# Mutating a minibinder against pimeloyl-ACP methyl ester carboxylesterase

The target is pimeloyl-ACP methyl ester carboxylesterase from Pseudomonadota.

Target sequence: MKTHHSPMPSGSSGIVSTLPVARPVAGLAGFEHKFATVDGLRLHYVTGGNPQGDVVVLLAGFPESWFAWRKVMGLLAKTYRVVAPDLPGQGDSDRPMDGYDTQTLASHVHGLLQQLGITRYCLAAHDIGA

Starting minibinder: MKEIIINSEEEDLAESFLELIDFAMKMLKEWDGKEIKKYKVPFNTKKGEYLFDFIIFADKEKGTEGVLLLFGSKKLMKRLLKNL

Predicted structure:
Amino acid sequence: MKTHHSPMPSGSSGIVSTLPVARPVAGLAGFEHKFATVDGLRLHYVTGGNPQGDVVVLLAGFPESWFAWRKVMGLLAKTYRVVAPDLPGQGDSDRPMDGYDTQTLASHVHGLLQQLGITRYCLAAHDIGA
Amino acid sequence: MKEIIINSEEEDLAESFLELIDFAMKMLKEWDGKEIKKYKVPFNTKKGEYLFDFIIFADKEKGTEGVLLLFGSKKLMKRLLKNL
Repeated sequence: MKTHHSPMPSGSSGIVSTLPVARPVAGLAGFEHKFATVDGLRLHYVTGGNPQGDVVVLLAGFPESWFAWRKVMGLLAKTYRVVAPDLPGQGDSDRPMDGYDTQTLASHVHGLLQQLGITRYCLAAHDIGA
Repeated sequence: MKEIIINSEEEDLAESFLELIDFAMKMLKEWDGKEIKKYKVPFNTKKGEYLFDFIIFADKEKGTEGVLLLFGSKKLMKRLLKNL
């Protein structure tokens, strides 16, 4: 009877969280959908490429999302670690009632990069209103 | 002000963007960390010349440094995204 106790998958007993499941991005090899909590907001981002490479951050302007960058991301991934977040109000990120001023949006991006351990980067941004 | 000119045909737009990113990263790596550097980078297409603001910066309190490429033209960005 005791031999029928199925072992749980090793490791994480009691560490159940709302951690996002990293999911492959269809049609974009080596990229995954991920989430992070930044300043109390759940932010979606897509990341991939060379994990040891220099970092390129891609920000789309309203009403676009990370998807706007999809075609260039594959080219960049050959050399760079690529991060393409959805800002609050875009794509799969949270949509708070306020906080869409440039300073607050920039703070959220900075918070995400800090959580990812990114201290040097090239950031390309379109129509964000800086 | 230093100026670099990138010429692009529409079918080569993705590679021209990659050249811009490569250049920006090279300048960041060569930057001595002392003064904020600002560049205007012309990006020529069959439909016109566009300018990118190219700003190398450091935030010593947060231990970060970067280069910011701000696109000044919605039309150019839409073409990059559509053709890529």

All structures and effects described here are predictions from modelling, and none has been checked by experiment.

## The pairing strand and the second helix

The first mutant is E65S/L68E/N83L. Binder E65 and L68 sit on strand 4, which pairs with a target strand. E65 makes backbone hydrogen bonds to target T119 and Y121 and a salt bridge to R120, L68 rests against target L123, and N83, in the tail, grazes target K71.

The modelled interaction is about as strong as before. S65 keeps the backbone bonds but loses R120, E68 only brushes L123, and L83 has no lasting contact. Opposing effects could be cancelling, and the starting sequence remains the working design.

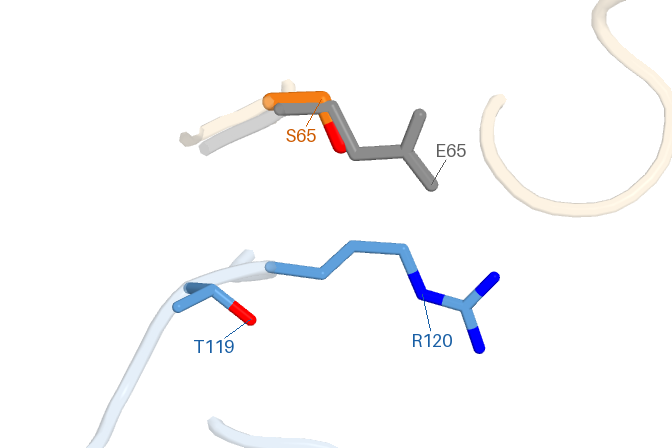
E65S beside target T119 and R120, with the old side chain in gray, the new one in orange and target residues in blue. Throughout, dashed lines are the polar contacts of just the one model drawn; the discussion ignores those that don't recur across predictions.

Next comes L68E alone, replacing the leucine that lies against target L123. This time the modelled interaction gets stronger, and L68E enters the working design. The contacts don't explain why. E68 hardly reaches L123, and although binder E15 gains target L75, binder L69 loses target C122 and binder K82 loses its backbone bond to target K71. The result does suggest that E65S, N83L or both offset a gain in the first mutant.

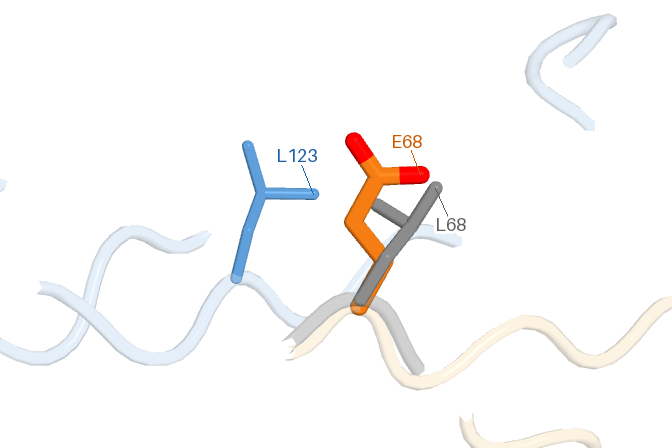
L68E next to target L123.

In K62S/L69Y/L81Y, binder K62 is a loop residue that skims target H110. L69, on strand 4, bonds through its backbone to target L123 and A125 and leans on A124, while L81, in helix 2, covers target A68 and W69.

The modelled interaction hardly changes, so none of these is kept. S62 makes no stable contact, Y69 spreads over target C122, L123 and A124 but gives up the A125 bond, and Y81 meets target E64, A68 and H126. Binder F57 also leaves target Y121. There seems to be room for both rings, at least in this combination.

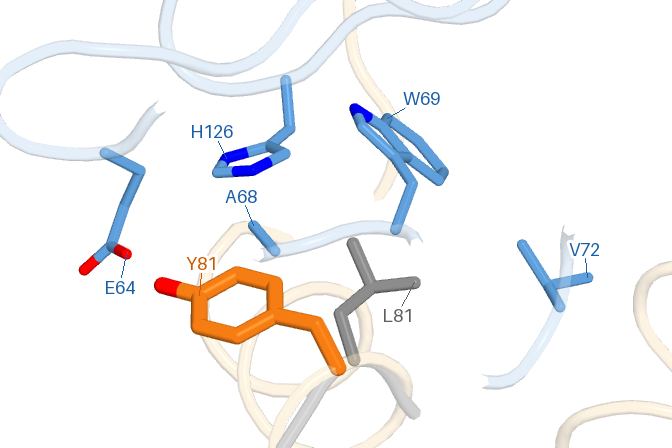
L81Y among target E64, A68, W69, V72 and H126.

D53N/F54M/L81F changes the same leucine over target A68 and W69, together with two strand 3 residues that have no regular contact with the target. The modelled interaction becomes much stronger, and all three mutations join the working design.

F81 lies against target E64 and A68 and makes a backbone hydrogen bond to R70, while binder S73 gains a backbone bond to target H126. A phenyl ring may fill this site better than leucine does. However, N53 and M54, though still off the interface, could be affecting the binder's fold, so the credit belongs to the set.

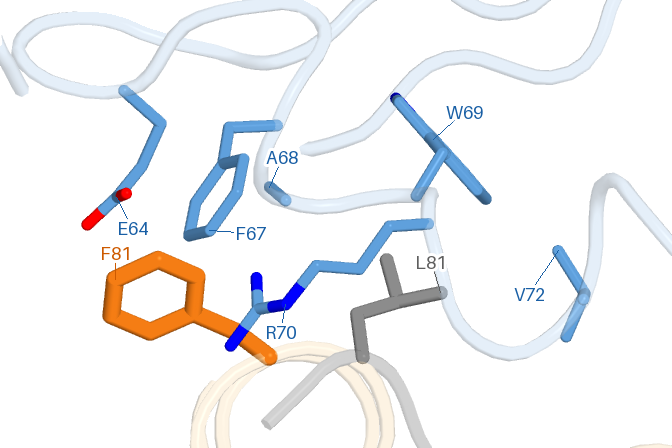
L81F with target E64, F67, A68, W69, R70 and V72.

## Along strand 4 and the first helix

E65V puts a β-branched residue on strand 4, where the glutamate lies along target R120 and bonds through its backbone to T119 and Y121. The result is a weaker modelled interaction, and E65 stays. Valine keeps all those contacts, and binder K62 even gains target H110. My inference is that an acid beside R120 is useful, even though this working design shows no steady salt bridge there.

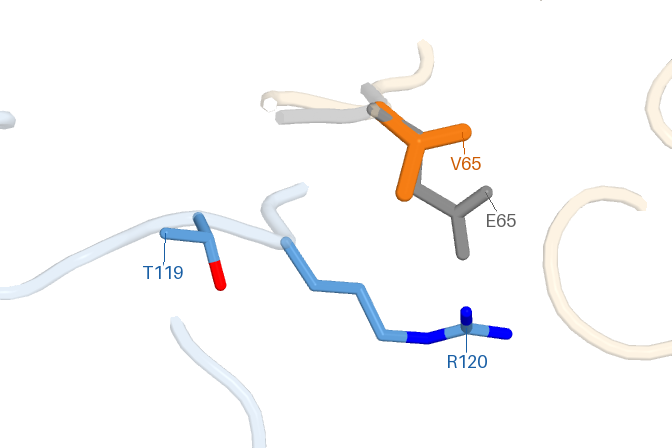
E65V near target T119 and R120.

D12A removes a charge from the loop before binder helix 1, at a residue with no persistent target contact. The modelled interaction weakens, so the aspartate is retained. A12 makes no contact either, but binder I4 now meets target L28, R70 and K71, binder S73 loses its bond to target H126, and binder M77 leaves target A68. The effect looks indirect, perhaps through the way D12 positions the binder's N-terminal segment.

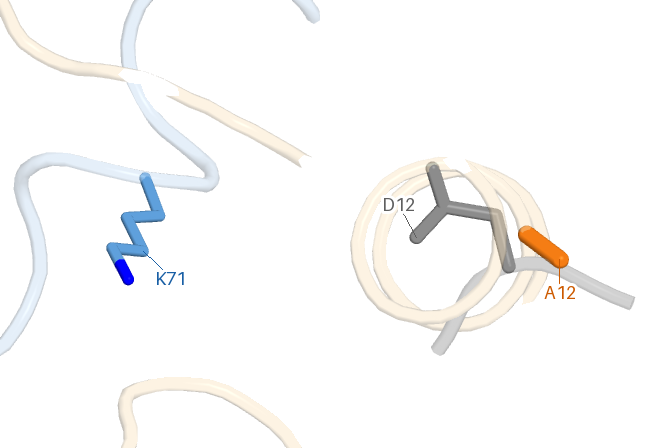
D12A shown with target K71.

I21N changes a helix 1 residue that nestles among target V56, L76, Y80 and C122. Here the modelled interaction gets much weaker, and the mutation is dropped. N21 still reaches V56 and L76 but loses Y80 and C122. Binder L69 gains target A124, while the S73 bond and the M77 contact with target A68 disappear again. The likely cost is placing an amide in a largely nonpolar pocket, which offers little to replace its hydrogen bonds with water.

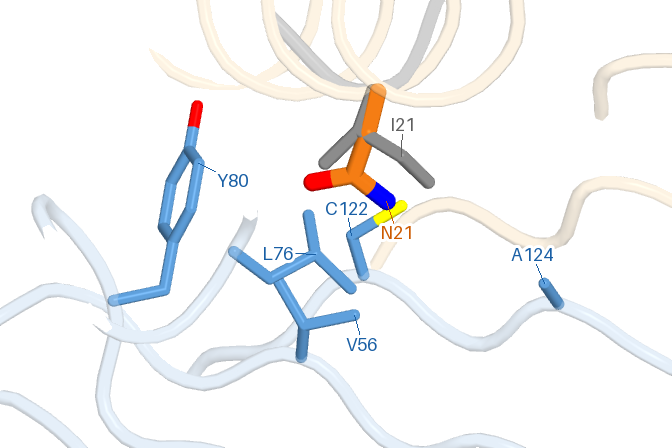
I21N among target V56, L76, Y80, C122 and A124.

L69R returns to strand 4, where the leucine's backbone pairs with target L123 and A125. The modelled interaction is far weaker, and L69 stays. The mutant has no reliably predicted binding position, so there are no new contacts to interpret. Leucine here has touched target C122 and A124 in other models, and tyrosine was accommodated in a combined mutant, so I suspect buried charge more than bulk.

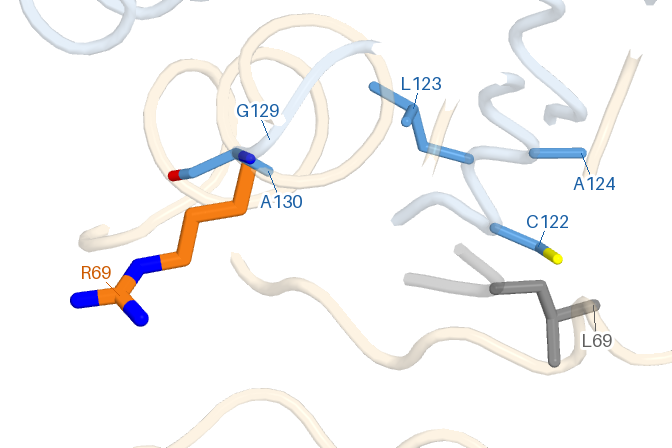
L69R laid onto the working design's pose, with target C122, L123, A124, G129 and A130.

## Around target R120 and the neighbouring strand

L28F enlarges a residue of binder helix 1 that rests on target R120. The modelled interaction strengthens, and the working design takes on F28. The ring also rests on R120, and elsewhere binder A14, K62 and T64 gain contacts with target V72, H110 and Y121, respectively. An aromatic face can lie along an arginine and attract its positive charge, which may help the binder settle more closely.

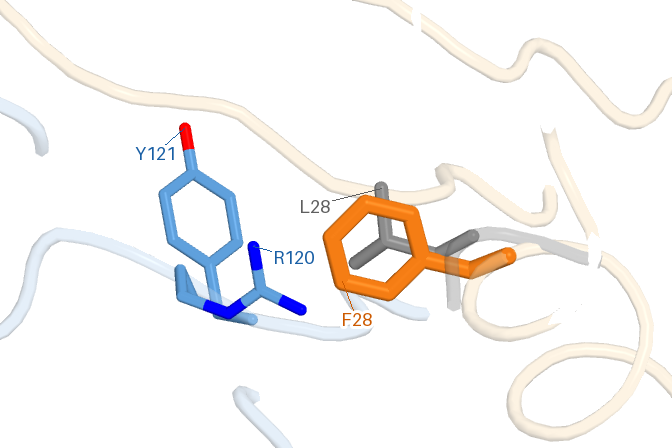
L28F beside target R120 and Y121.

E65S now appears by itself. In the current working design, the glutamate lies against target R120 and forms a salt bridge with it, besides pairing with the T119 and Y121 backbone. With serine the modelled interaction is weaker, so E65 remains. The backbone bonds survive, but the R120 contacts go, and binder T64 loses target Y121. Together with E65V, this suggests that the glutamate side chain adds something beyond strand pairing.

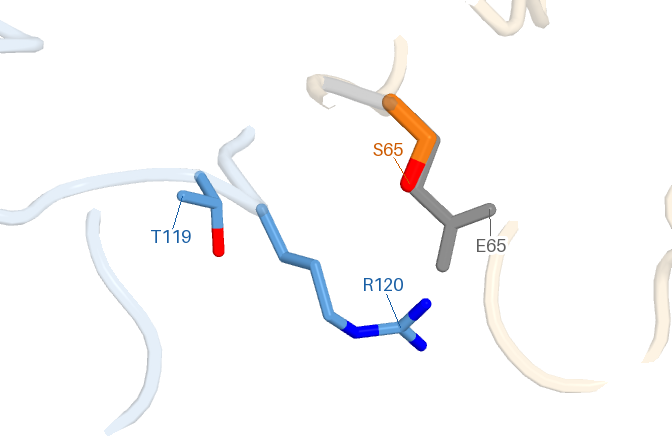
E65S with target T119 and R120.

K29N replaces the helix 1 lysine that forms a salt bridge with target D54. This also weakens the modelled interaction and is not kept. N29 hydrogen-bonds to target R120 instead. A short, neutral amide apparently cannot make up for the lost charge pair.

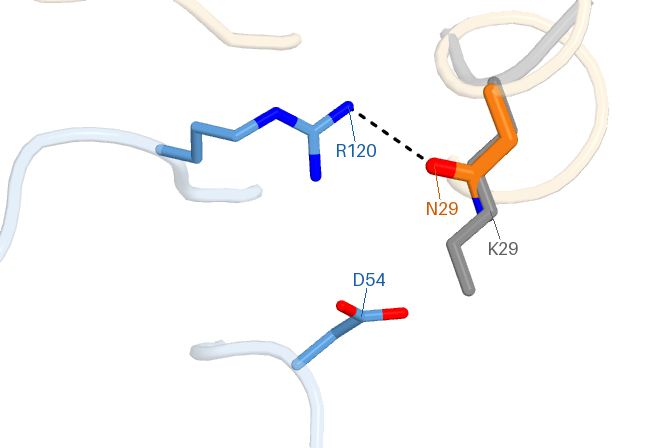
K29N near target D54 and R120.

D22N/E65S/E68A neutralizes three binder acids. D22, in helix 1, hydrogen-bonds to target Y80, E65 has its salt bridge to target R120, and E68 now sits against target L123.

The modelled interaction comes out weaker, leaving the working design as it is. N22 keeps the Y80 bond, S65 hydrogen-bonds to R120, and A68 still touches L123. Binder L18 shifts from target L76 to L75, while binder A14 and T64 lose target V72 and Y121. E65S was unfavorable alone and could account for the decline, so this says little about the other two mutations.

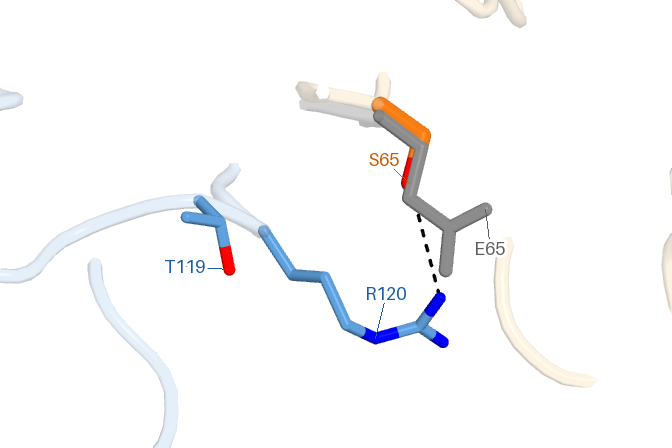
E65S, one of three mutations here, beside target T119 and R120.

V67T swaps a methyl for a hydroxyl on strand 4, where valine touches target C122 and its backbone pairs with Y121 and L123. There is no appreciable change in the modelled interaction, and V67 stays. T67 keeps the pairing but loses C122. Binder L84 gains target K71, and binder M77 loses target W69. Threonine is also β-branched and comfortable in strands, which probably explains the tolerance.

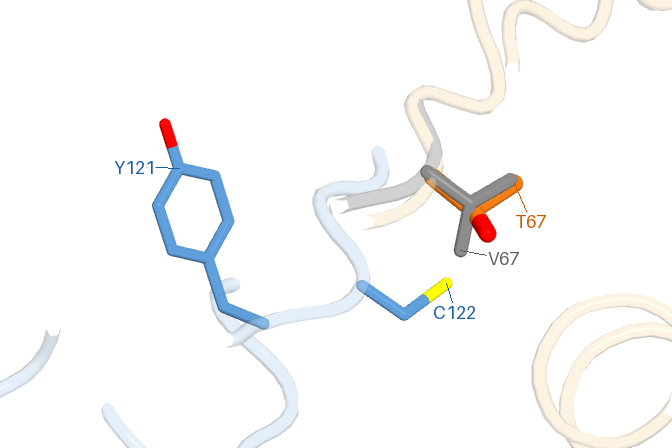
V67T against target Y121 and C122.

## The face of helix 1 and the far end of strand 4

M25L alters the helix 1 methionine that fits against target D54, Y80 and C122. The modelled interaction holds about level, and the working design keeps methionine. Leucine touches the same residues, as one might expect from a hydrophobic side chain of similar size.

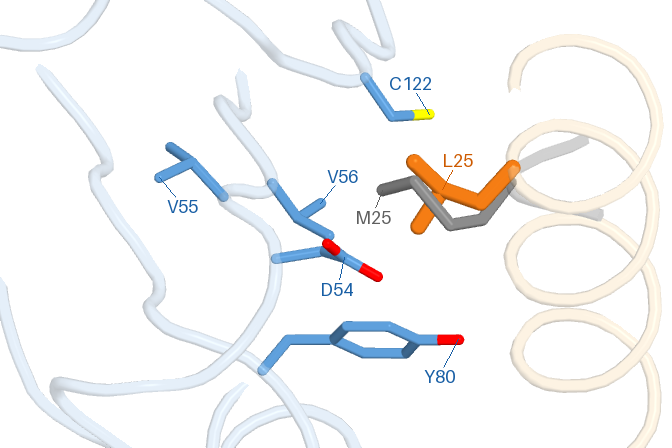
M25L among target D54, V55, V56, Y80 and C122.

M25Y puts a larger, aromatic side chain into that same site by target D54, Y80 and C122. The modelled interaction gets weaker, so it is discarded. Yet Y25 adds contacts with target V55 and Y121 and hydrogen-bonds to the backbone of V55 and C122, while binder L69 and F81 gain target C122 and V72. Crowding, or the cost of burying a hydroxyl, may outweigh these additions. More contacts need not mean a better fit.

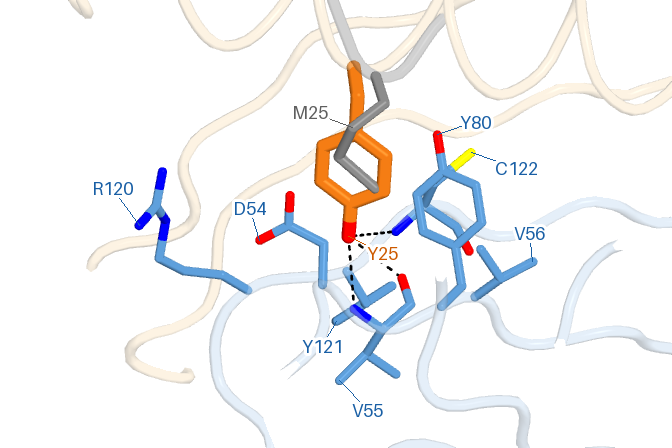
M25Y with target D54, V55, V56, Y80, R120, Y121 and C122.

In E68A/G72E/L80F, binder E68 starts against target L123. G72, just past strand 4, makes a backbone hydrogen bond to target H126, and L80, in helix 2, lightly brushes target A68, W69 and K71.

The modelled interaction is essentially unchanged, and nothing is carried forward. A68 keeps L123, but E72 only grazes H126 and F80 only grazes W69. Binder L84 gains target K71 and V72, while binder M77 loses W69. These positions may be fairly permissive, though compensation within the set is possible.

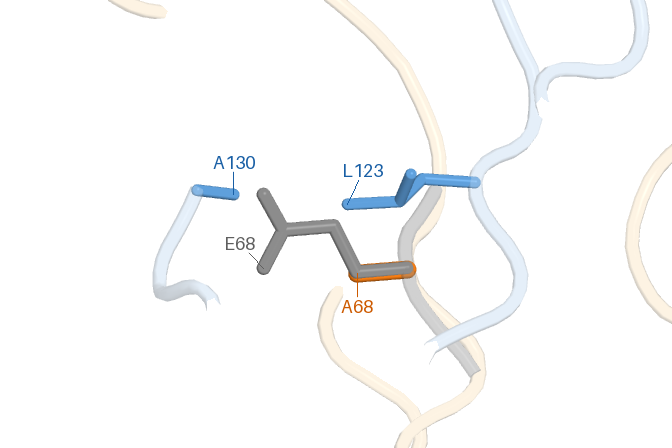
E68A near target L123 and A130.

A14V/L18F/F57L enlarges two helix 1 residues and shrinks one on strand 3. Binder A14 touches target V72, L18 touches target L76, and F57 rests on target Y121.

The modelled interaction weakens sharply, and the set is rejected. V14 reaches target K71 as well as V72, F18 spans L75 and L76, and L57 loses its hold on the target. The binder shifts position: its F71 gains target A124, but its E15, I21 and M77 lose target L75, Y80 and W69, respectively. Extra bulk may displace helix 1, or losing the F57 ring may loosen the fit; this mutant cannot separate the two.

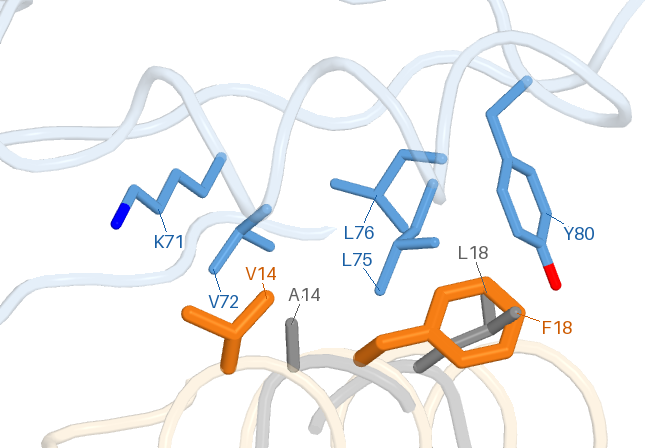
A14V and L18F facing target K71, V72, L75, L76 and Y80.

## The interface as a whole

The best design carries L28F/D53N/F54M/L68E/L81F. Its modelled interaction is much stronger than that of the starting minibinder, and its interface is predicted with confidence.

Final sequence: MKEIIINSEEEDLAESFLELIDFAMKMFKEWDGKEIKKYKVPFNTKKGEYLFNMIIFADKEKGTEGVELLFGSKKLMKRLFKNL

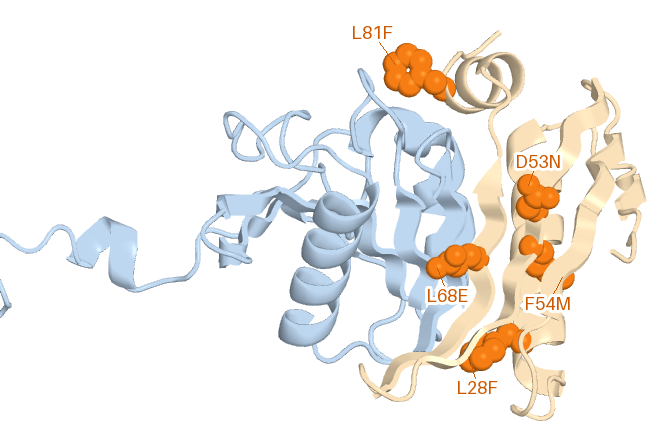
The final complex, with the target in pale blue, the binder in pale orange and side chains that differ from the start as orange spheres.

The predictions favor a binder that pairs its strand 4 with the target backbone from T119 to D127, through binder positions 65, 67, 69 and 71, and covers the neighbouring nonpolar surface with helices. The most sensitive single positions tried are binder I21, in the pocket formed by target V56, L76, Y80 and C122, and binder L69, by target A124. Both appear to need hydrophobic side chains. Position 25 suits methionine or leucine, and position 67 accepts valine or threonine.

Around target R120 and D54, the models prefer an aromatic ring at binder 28, glutamate at 65 and lysine at 29. They also favor glutamate over leucine at 68 and aspartate over alanine at 12, for reasons the direct contacts leave unclear. F81, against target F67 and A68, is supported only in company with N53 and M54.

The changes the predictions argue against are an amide at binder 21, arginine at 69, tyrosine at 25, removal of the charges at 12, 29 or 65, and added bulk at 14 and 18 combined with loss of the ring at 57.